Fitting an antibody to a Flavobacteriaceae N-acetyltransferase

A glutamate projects from a strand of this Flavobacteriaceae N-acetyltransferase, offering a negative charge near a loop asparagine and the start of the chain. Our binder is an antibody Fv, with VH and VL each numbered sequentially. All structures and outcomes here are computed, and none has been measured.

Target: MKVSVEKNLERRRYETEVNGYTAFIEYIKAKNAIYLTHTEVPVQLEGHGVGTAMVKEVLNRLKEEGDKVAPLCPFVAAFIKKNREWVPMVADGYNVG

Starting design: VH: EVQLQQSGADLVKPGASVKLSCTASGFTSTKIVFHWVKQRPEQGLEWIGRIYAYNGNTKYDPKFQGKATITTDTSSNTAYLQLSSLTSEDTAVYYCASIEPIGGKMVAYWGQGTSVTVSS VL: DIQMTQSPASLSASVGETVTITCRASGNILSFLAWYQQKQGKSPQLLVYSASNLADGVPSRFSGSGSGTQYSLKINSLQPEDFGSYYCQHSFSPPRTFGGGTKLEIK

Computed backbone of the complex, before any changes:
Amino acid sequence: MKVSVEKNLERRRYETEVNGYTAFIEYIKAKNAIYLTHTEVPVQLEGHGVGTAMVKEVLNRLKEEGDKVAPLCPFVAAFIKKNREWVPMVADGYNVG
Amino acid sequence: EVQLQQSGADLVKPGASVKLSCTASGFTSTKIVFHWVKQRPEQGLEWIGRIYAYNGNTKYDPKFQGKATITTDTSSNTAYLQLSSLTSEDTAVYYCASIEPIGGKMVAYWGQGTSVTVSS
Amino acid sequence: DIQMTQSPASLSASVGETVTITCRASGNILSFLAWYQQKQGKSPQLLVYSASNLADGVPSRFSGSGSGTQYSLKINSLQPEDFGSYYCQHSFSPPRTFGGGTKLEIK
Repeated sequence: MKVSVEKNLERRRYETEVNGYTAFIEYIKAKNAIYLTHTEVPVQLEGHGVGTAMVKEVLNRLKEEGDKVAPLCPFVAAFIKKNREWVPMVADGYNVG
Repeated sequence: EVQLQQSGADLVKPGASVKLSCTASGFTSTKIVFHWVKQRPEQGLEWIGRIYAYNGNTKYDPKFQGKATITTDTSSNTAYLQLSSLTSEDTAVYYCASIEPIGGKMVAYWGQGTSVTVSS
Repeated sequence: DIQMTQSPASLSASVGETVTITCRASGNILSFLAWYQQKQGKSPQLLVYSASNLADGVPSRFSGSGSGTQYSLKINSLQPEDFGSYYCQHSFSPPRTFGGGTKLEIK
């Protein structure tokens, strides 16, 4: 399953719209990494895999842009821990276990 | 009572532009969404795009990019659909709708439609 | 972008019959699918949302089903007021495309 993700510069978050609801991942751009700090999936979208699809699409976009990730959000950290192909994107000084 | 009231029918010449309106009344929400839908004679429904009234955010079907422009006037709860460079392909009824997820339900309100006729 | 393929394009049936209309999505739409009825000269009206939930005021002879990419609208015991056109529409992500429609005519 694939979702469309847009970057909201004003709110500093990645967003996806599904069925009129917005799920998002907040970010902070740091000198050497993109910090992914908070993930929110509306209750109306839970159980559909929207959160996982959104994380995957955000990581794909960051990979194409050459960025490293600090997965400060537990949801993103857990995703990377389960999907080890993304571990090389984790910034120095961080790990997902 | 919740209503979407659309502007009256237009007869226009090829190459011109037209601006249709849709005014919402009776809504309790401040986050009204307006969708625009095209229906050619004896044809199906085509989604054109939508706008969120409170922030002006739009999305369009790629088929209508360059043809359609959706705007709002939040003070009057009115959405507009502007169609440019009109051709006979633009002859249709145009509906506005507010199709919202409210309380776990989907609630749909439709305007009465506006007929646009493009004639040479 | 998701395309909806609706069939049949037209259907003739008698009062009291049961009919089924189908829609296929070109990708998974997670059951975010609505069915609309449009009577001649009137605006569309919502029948079903989220694939299987009846809108308020819709008779129980209407039912929706399906998941993933395959969806159906079933009308049991057709009544004279049921003929007209029917459309599916997904709401998964913009563009919210419609199926091509089904014209239901009474024999």

At the start, VH R50 and K59 in CDR-H2 form salt bridges with target E17 and E6, respectively. VL L30 and F32 in CDR-L1 cover target M1, V18, N19 and H48, while CDR-L3 hydrogen-bonds to target N19.

Problem: Classify the effect of VH R50→N with VL F32→Y on predicted binding as increased, decreased or unchanged.

Solution: Greatly decreased. VH R50 pairs with target E17, and VL F32 lies against target V18, N19 and H48, but the variant has no reliable placement. The lost charge may matter, though neither swap can be singled out.

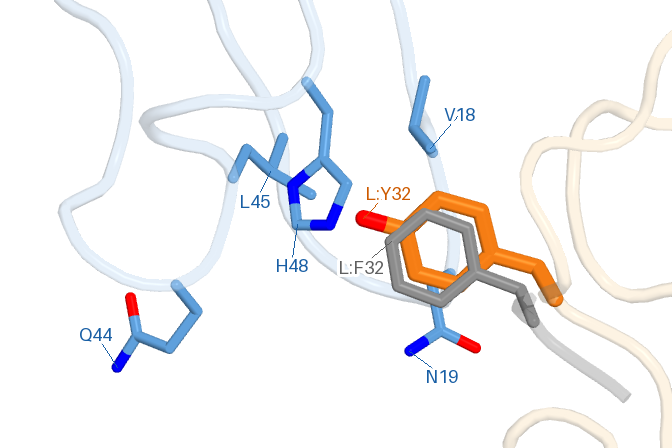
VL F32→Y, old side chain gray and new orange, with target V18, N19 and H48 in blue. In every panel, a dashed line is a polar contact in that particular model; a bond that most other predictions lack is treated as absent in the text.

Problem: Could you tell me whether VL L30→I improves predicted affinity?

Solution: Yes, it improves, and the swap is kept. Both side chains touch target M1 and H48, so the contacts do not explain the gain. Isoleucine's earlier branch may simply fit better.

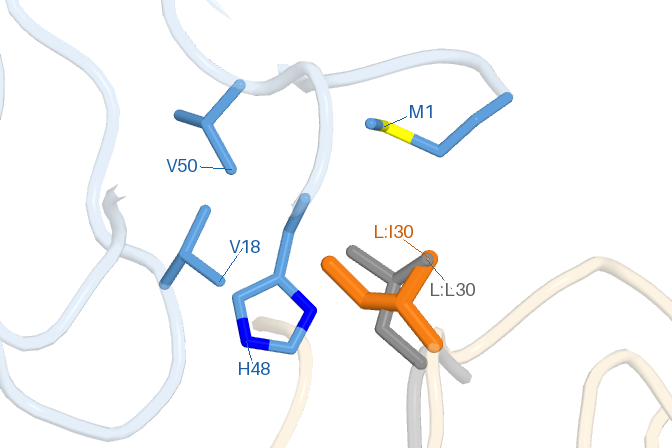
VL L30→I beside target M1 and H48.

Problem: Should the VL S91→R variant bind worse than the best design so far?

Solution: Yes, it is predicted to bind far worse. This CDR-L3 residue keeps its backbone hydrogen bond to target N19 but loses its other bond and its packing there. VL S93 and R96 gain contacts with target E17, to no avail. Arginine may be too long or too charged for this spot.

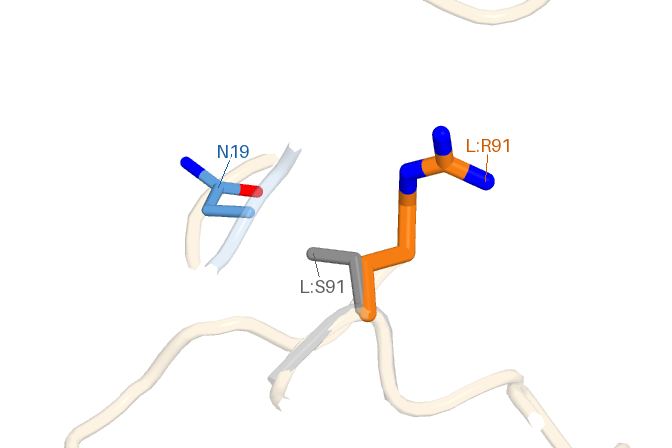
VL S91→R beside target N19.

Problem: Is this binder improved by VH P101→F?

Solution: It appears not; predicted binding hardly changes. The CDR-H3 proline rests against target Y21, whereas phenylalanine only grazes target N19 and Y21. The larger ring seems to find no extra surface, and proline stays.

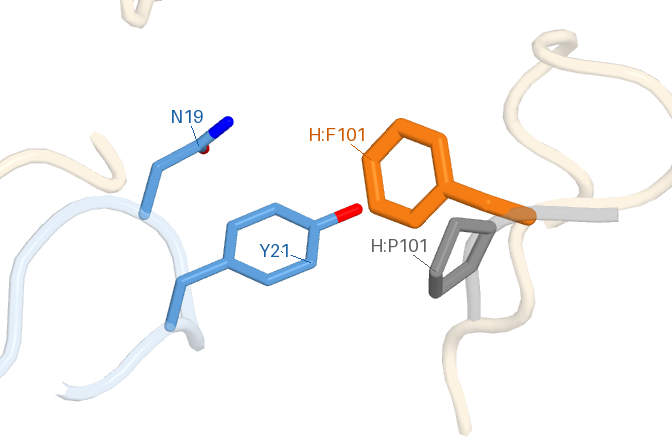
VH P101→F beside target N19 and Y21.

Problem: Does VH Y52→R compromise binding relative to the best design so far?

Solution: No, it is a predicted improvement and is carried forward. In CDR-H2, tyrosine's hydrogen bond to target E17 becomes a salt bridge, and arginine also bonds to the backbone of target G20. Another positive charge plausibly suits the glutamate in this setting.

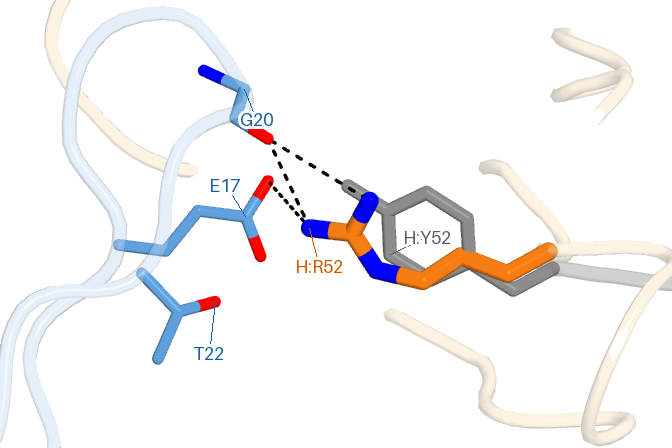
VH Y52→R with target E17, G20 and T22.

Problem: Does VL N28→Y make this a better binder?

Solution: No, a worse one, by prediction. Either residue at this CDR-L1 position only brushes target M1. Elsewhere, VL F32 loses target H48, VH R52 trades target G20 for T22, and VH P101 gains target G20. These mixed shifts give no clear cause.

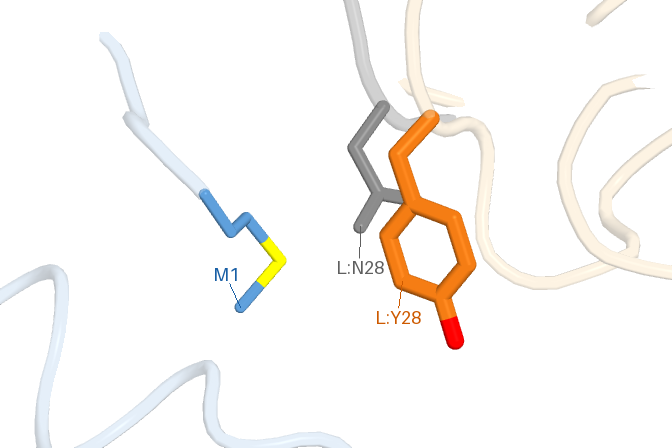
VL N28→Y beside target M1.

Problem: Is predicted binding increased, decreased or unchanged by VL S91→T with VL S93→N?

Solution: Increased, and both swaps are kept. VL T91 retains serine's hydrogen bonds to target N19 and sits snugly against it. Where VL S93 scarcely reaches target E17, asparagine lies against target V3 and S4 and hydrogen-bonds to target T16 and the backbones of S4 and E17. An amide both donates and accepts hydrogen bonds, which may suit this surface, but the credit belongs to the pair.

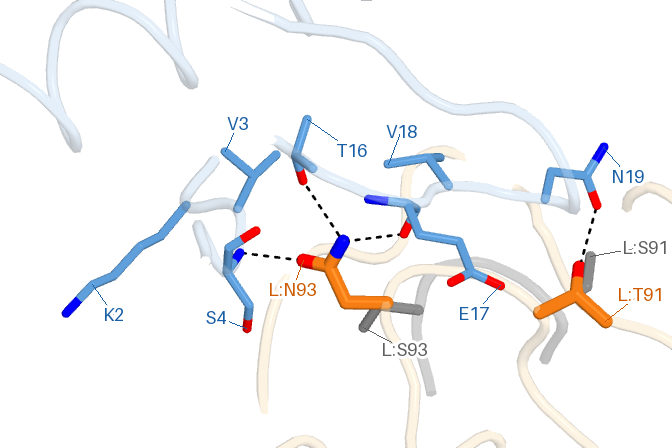
VL S91→T and S93→N with target V3, S4, T16, E17 and N19.

Problem: Would you say whether VL N28→Y with VL F92→K improves affinity?

Solution: No, predicted affinity drops sharply. VL N28 now rests on target M1, while tyrosine finds no lasting contact. VL F92 in CDR-L3 covers target M1, K2, V3 and V18; lysine instead bonds to the backbones of target K2 and N19. VL N93 also loses target V3 and S4. Removing the ring probably hurts, although the tyrosine swap is already unfavorable alone.

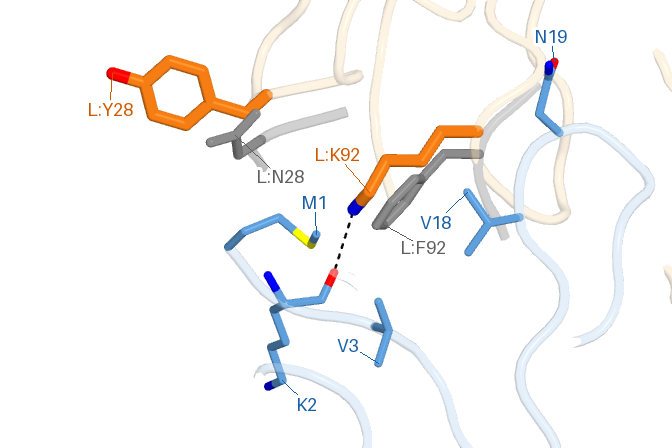
VL N28→Y and F92→K with target M1, K2, V3 and V18.

Problem: May I ask whether VL I30→L with VL F32→H should bind worse than the best design so far?

Solution: Yes, far worse in the prediction. Both positions lose target H48, histidine also misses target L45, and VL F92 loses target M1 and K2. Leucine reverses an earlier helpful swap, and the smaller, more polar histidine may cover this patch poorly.

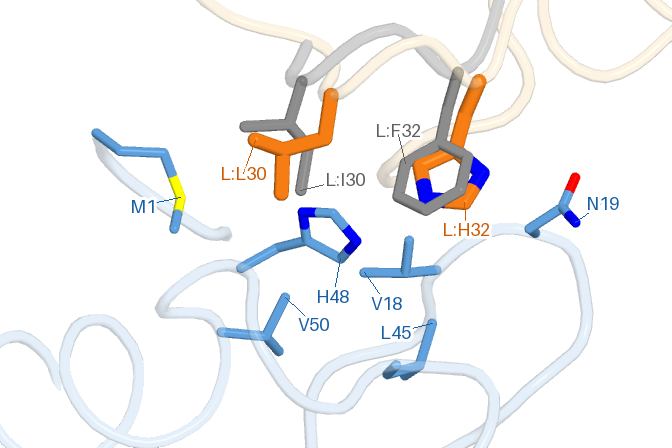
VL I30→L and F32→H with target M1, V18, L45 and H48.

Problem: Is this binder improved by VH R52→Q with VL T91→L?

Solution: It appears not; modelled binding is about the same, and neither swap is kept. Glutamine gives up the salt bridge to target E17 and the hydrogen bond to target T22. Leucine keeps only the backbone bond to target N19. The contacts do not explain this tolerance, which warns against calling either VH R52 or VL T91 essential.

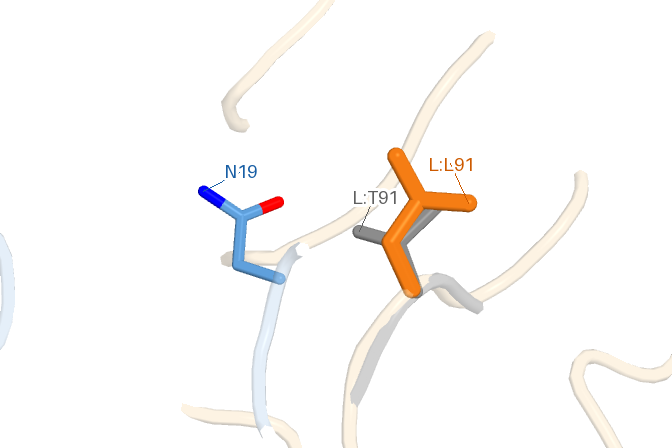
VL T91→L beside target N19.

Problem: Does VL I30→V compromise predicted binding?

Solution: No, it roughly matches the best design so far. Valine still reaches target M1 and H48, though VL F92 loses target K2. Like isoleucine, and unlike leucine, valine branches next to the backbone, so shape may count more than size. Isoleucine stays.

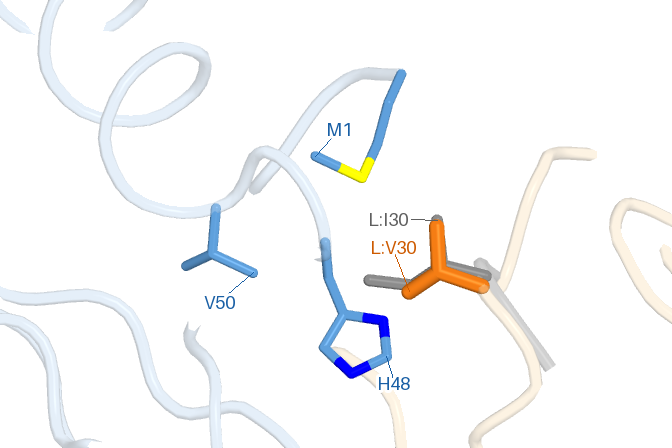
VL I30→V with target M1, H48 and V50.

Problem: Does VH K59→E with VL R96→Q make this a better binder?

Solution: No, a much worse one is predicted, with no dependable bound arrangement. Beforehand, VH K59 pairs with target E6, while VL R96 in CDR-L3 only skims target N19 and G20. Both swaps remove positive charge near an acidic surface, a plausible cause.

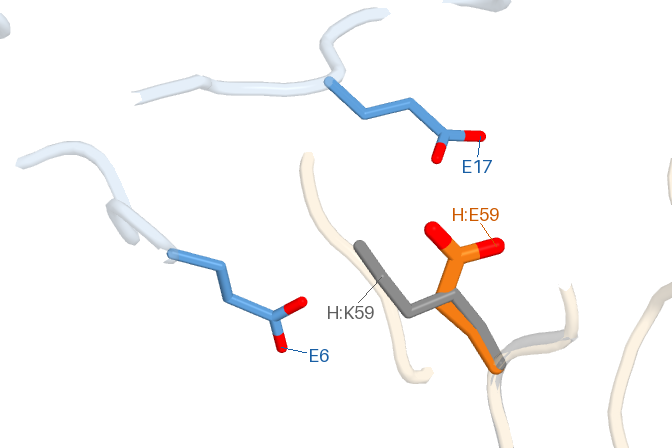
VH K59→E, laid onto the earlier design's pose, with target E6 and E17.

Problem: Classify the effect of VL S50→D on predicted binding as increased, decreased or unchanged.

Solution: Essentially unchanged, so serine stays. This CDR-L2 serine hardly reaches target N19, whereas aspartate hydrogen-bonds to it. The cost of stripping water from a charged group may cancel the new bond.

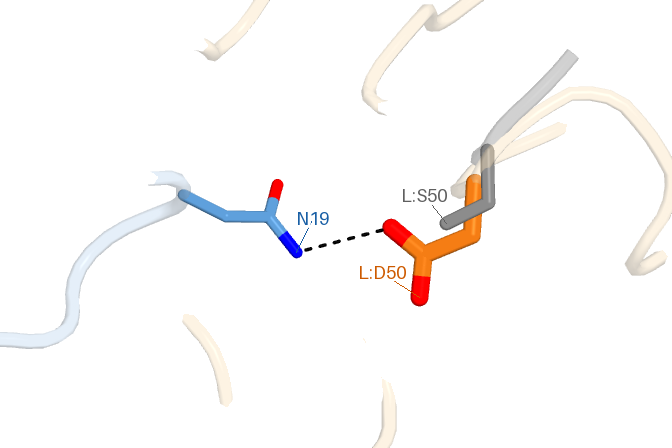
VL S50→D beside target N19.

Problem: Could you tell me whether VH K59→E alone improves affinity?

Solution: No, predicted affinity falls steeply. The salt bridge to target E6 gives way to neighboring negative charges. VH R50 and R52 now pair with target E6, and VH R50 lets go of target E17. This swap is damaging by itself, probably through repulsion and the accompanying rearrangement.

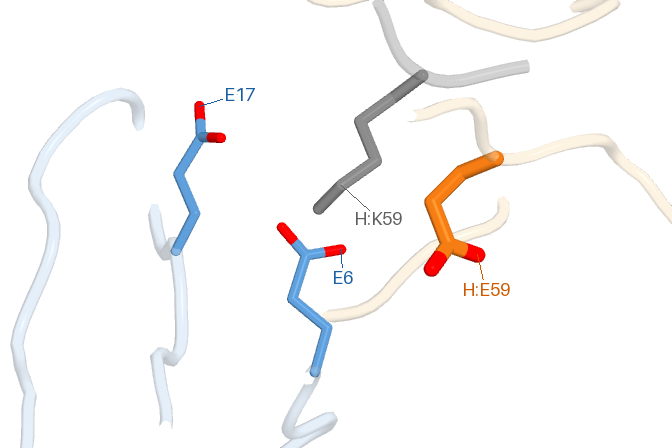
VH K59→E with target E6 and E17.

Problem: Should the VH R50→Y variant bind worse than the best design so far?

Solution: Yes, it is expected to bind worse. Tyrosine lies against target E17 and hydrogen-bonds to it, but the salt bridge is gone. VH R52 also loses target T22, and VH P101 loses target G20. A neutral hydroxyl seems a poor substitute for the charge here.

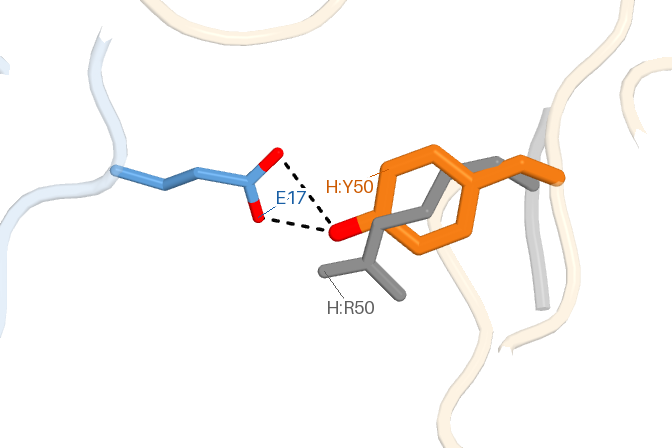
VH R50→Y beside target E17.

Problem: Is this binder improved by VL F32→W with VL N93→G?

Solution: It appears not; predicted binding worsens greatly. Tryptophan keeps phenylalanine's contacts and adds target V50. Glycine, however, gives up asparagine's packing and hydrogen bonds, and VL F92 loses target K2 and V3. Losing that network is the likelier cause, though neither swap is tested alone.

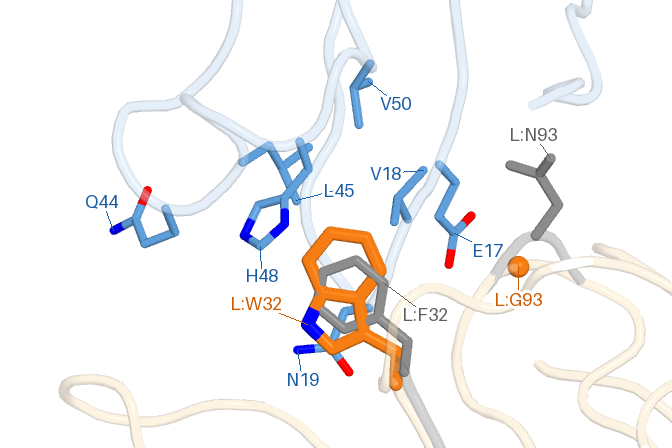
VL F32→W and N93→G with target E17, V18, L45, H48 and V50.

The best design overall carries VH Y52→R with VL L30→I, S91→T and S93→N, and is predicted to bind far better than the start, with a confidently modelled interface.

Final design: VH: EVQLQQSGADLVKPGASVKLSCTASGFTSTKIVFHWVKQRPEQGLEWIGRIRAYNGNTKYDPKFQGKATITTDTSSNTAYLQLSSLTSEDTAVYYCASIEPIGGKMVAYWGQGTSVTVSS VL: DIQMTQSPASLSASVGETVTITCRASGNIISFLAWYQQKQGKSPQLLVYSASNLADGVPSRFSGSGSGTQYSLKINSLQPEDFGSYYCQHTFNPPRTFGGGTKLEIK

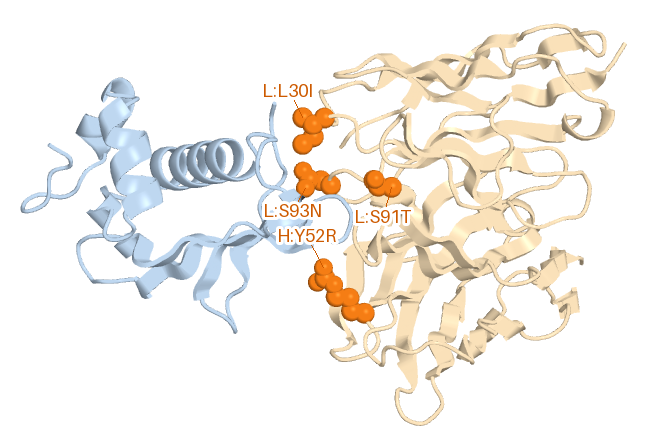
The final complex, target pale blue and binder pale orange, with side chains that differ from the start as orange spheres.

The predictions favor positive charge facing the target's glutamates: lysine at VH 59 for target E6, and arginine at VH 50 and, less strictly, VH 52 for target E17. They favor nonpolar cover over target M1, V3, V18, L45 and H48, from isoleucine or valine at VL 30 and phenylalanine at VL 32 and 92, though those rings are changed only in paired swaps. Threonine at VL 91 and asparagine at VL 93 together supply hydrogen bonds to target S4, T16, E17 and N19. The predictions argue against glutamate at VH 59, arginine at VL 91, and tyrosine at VH 50 or VL 28.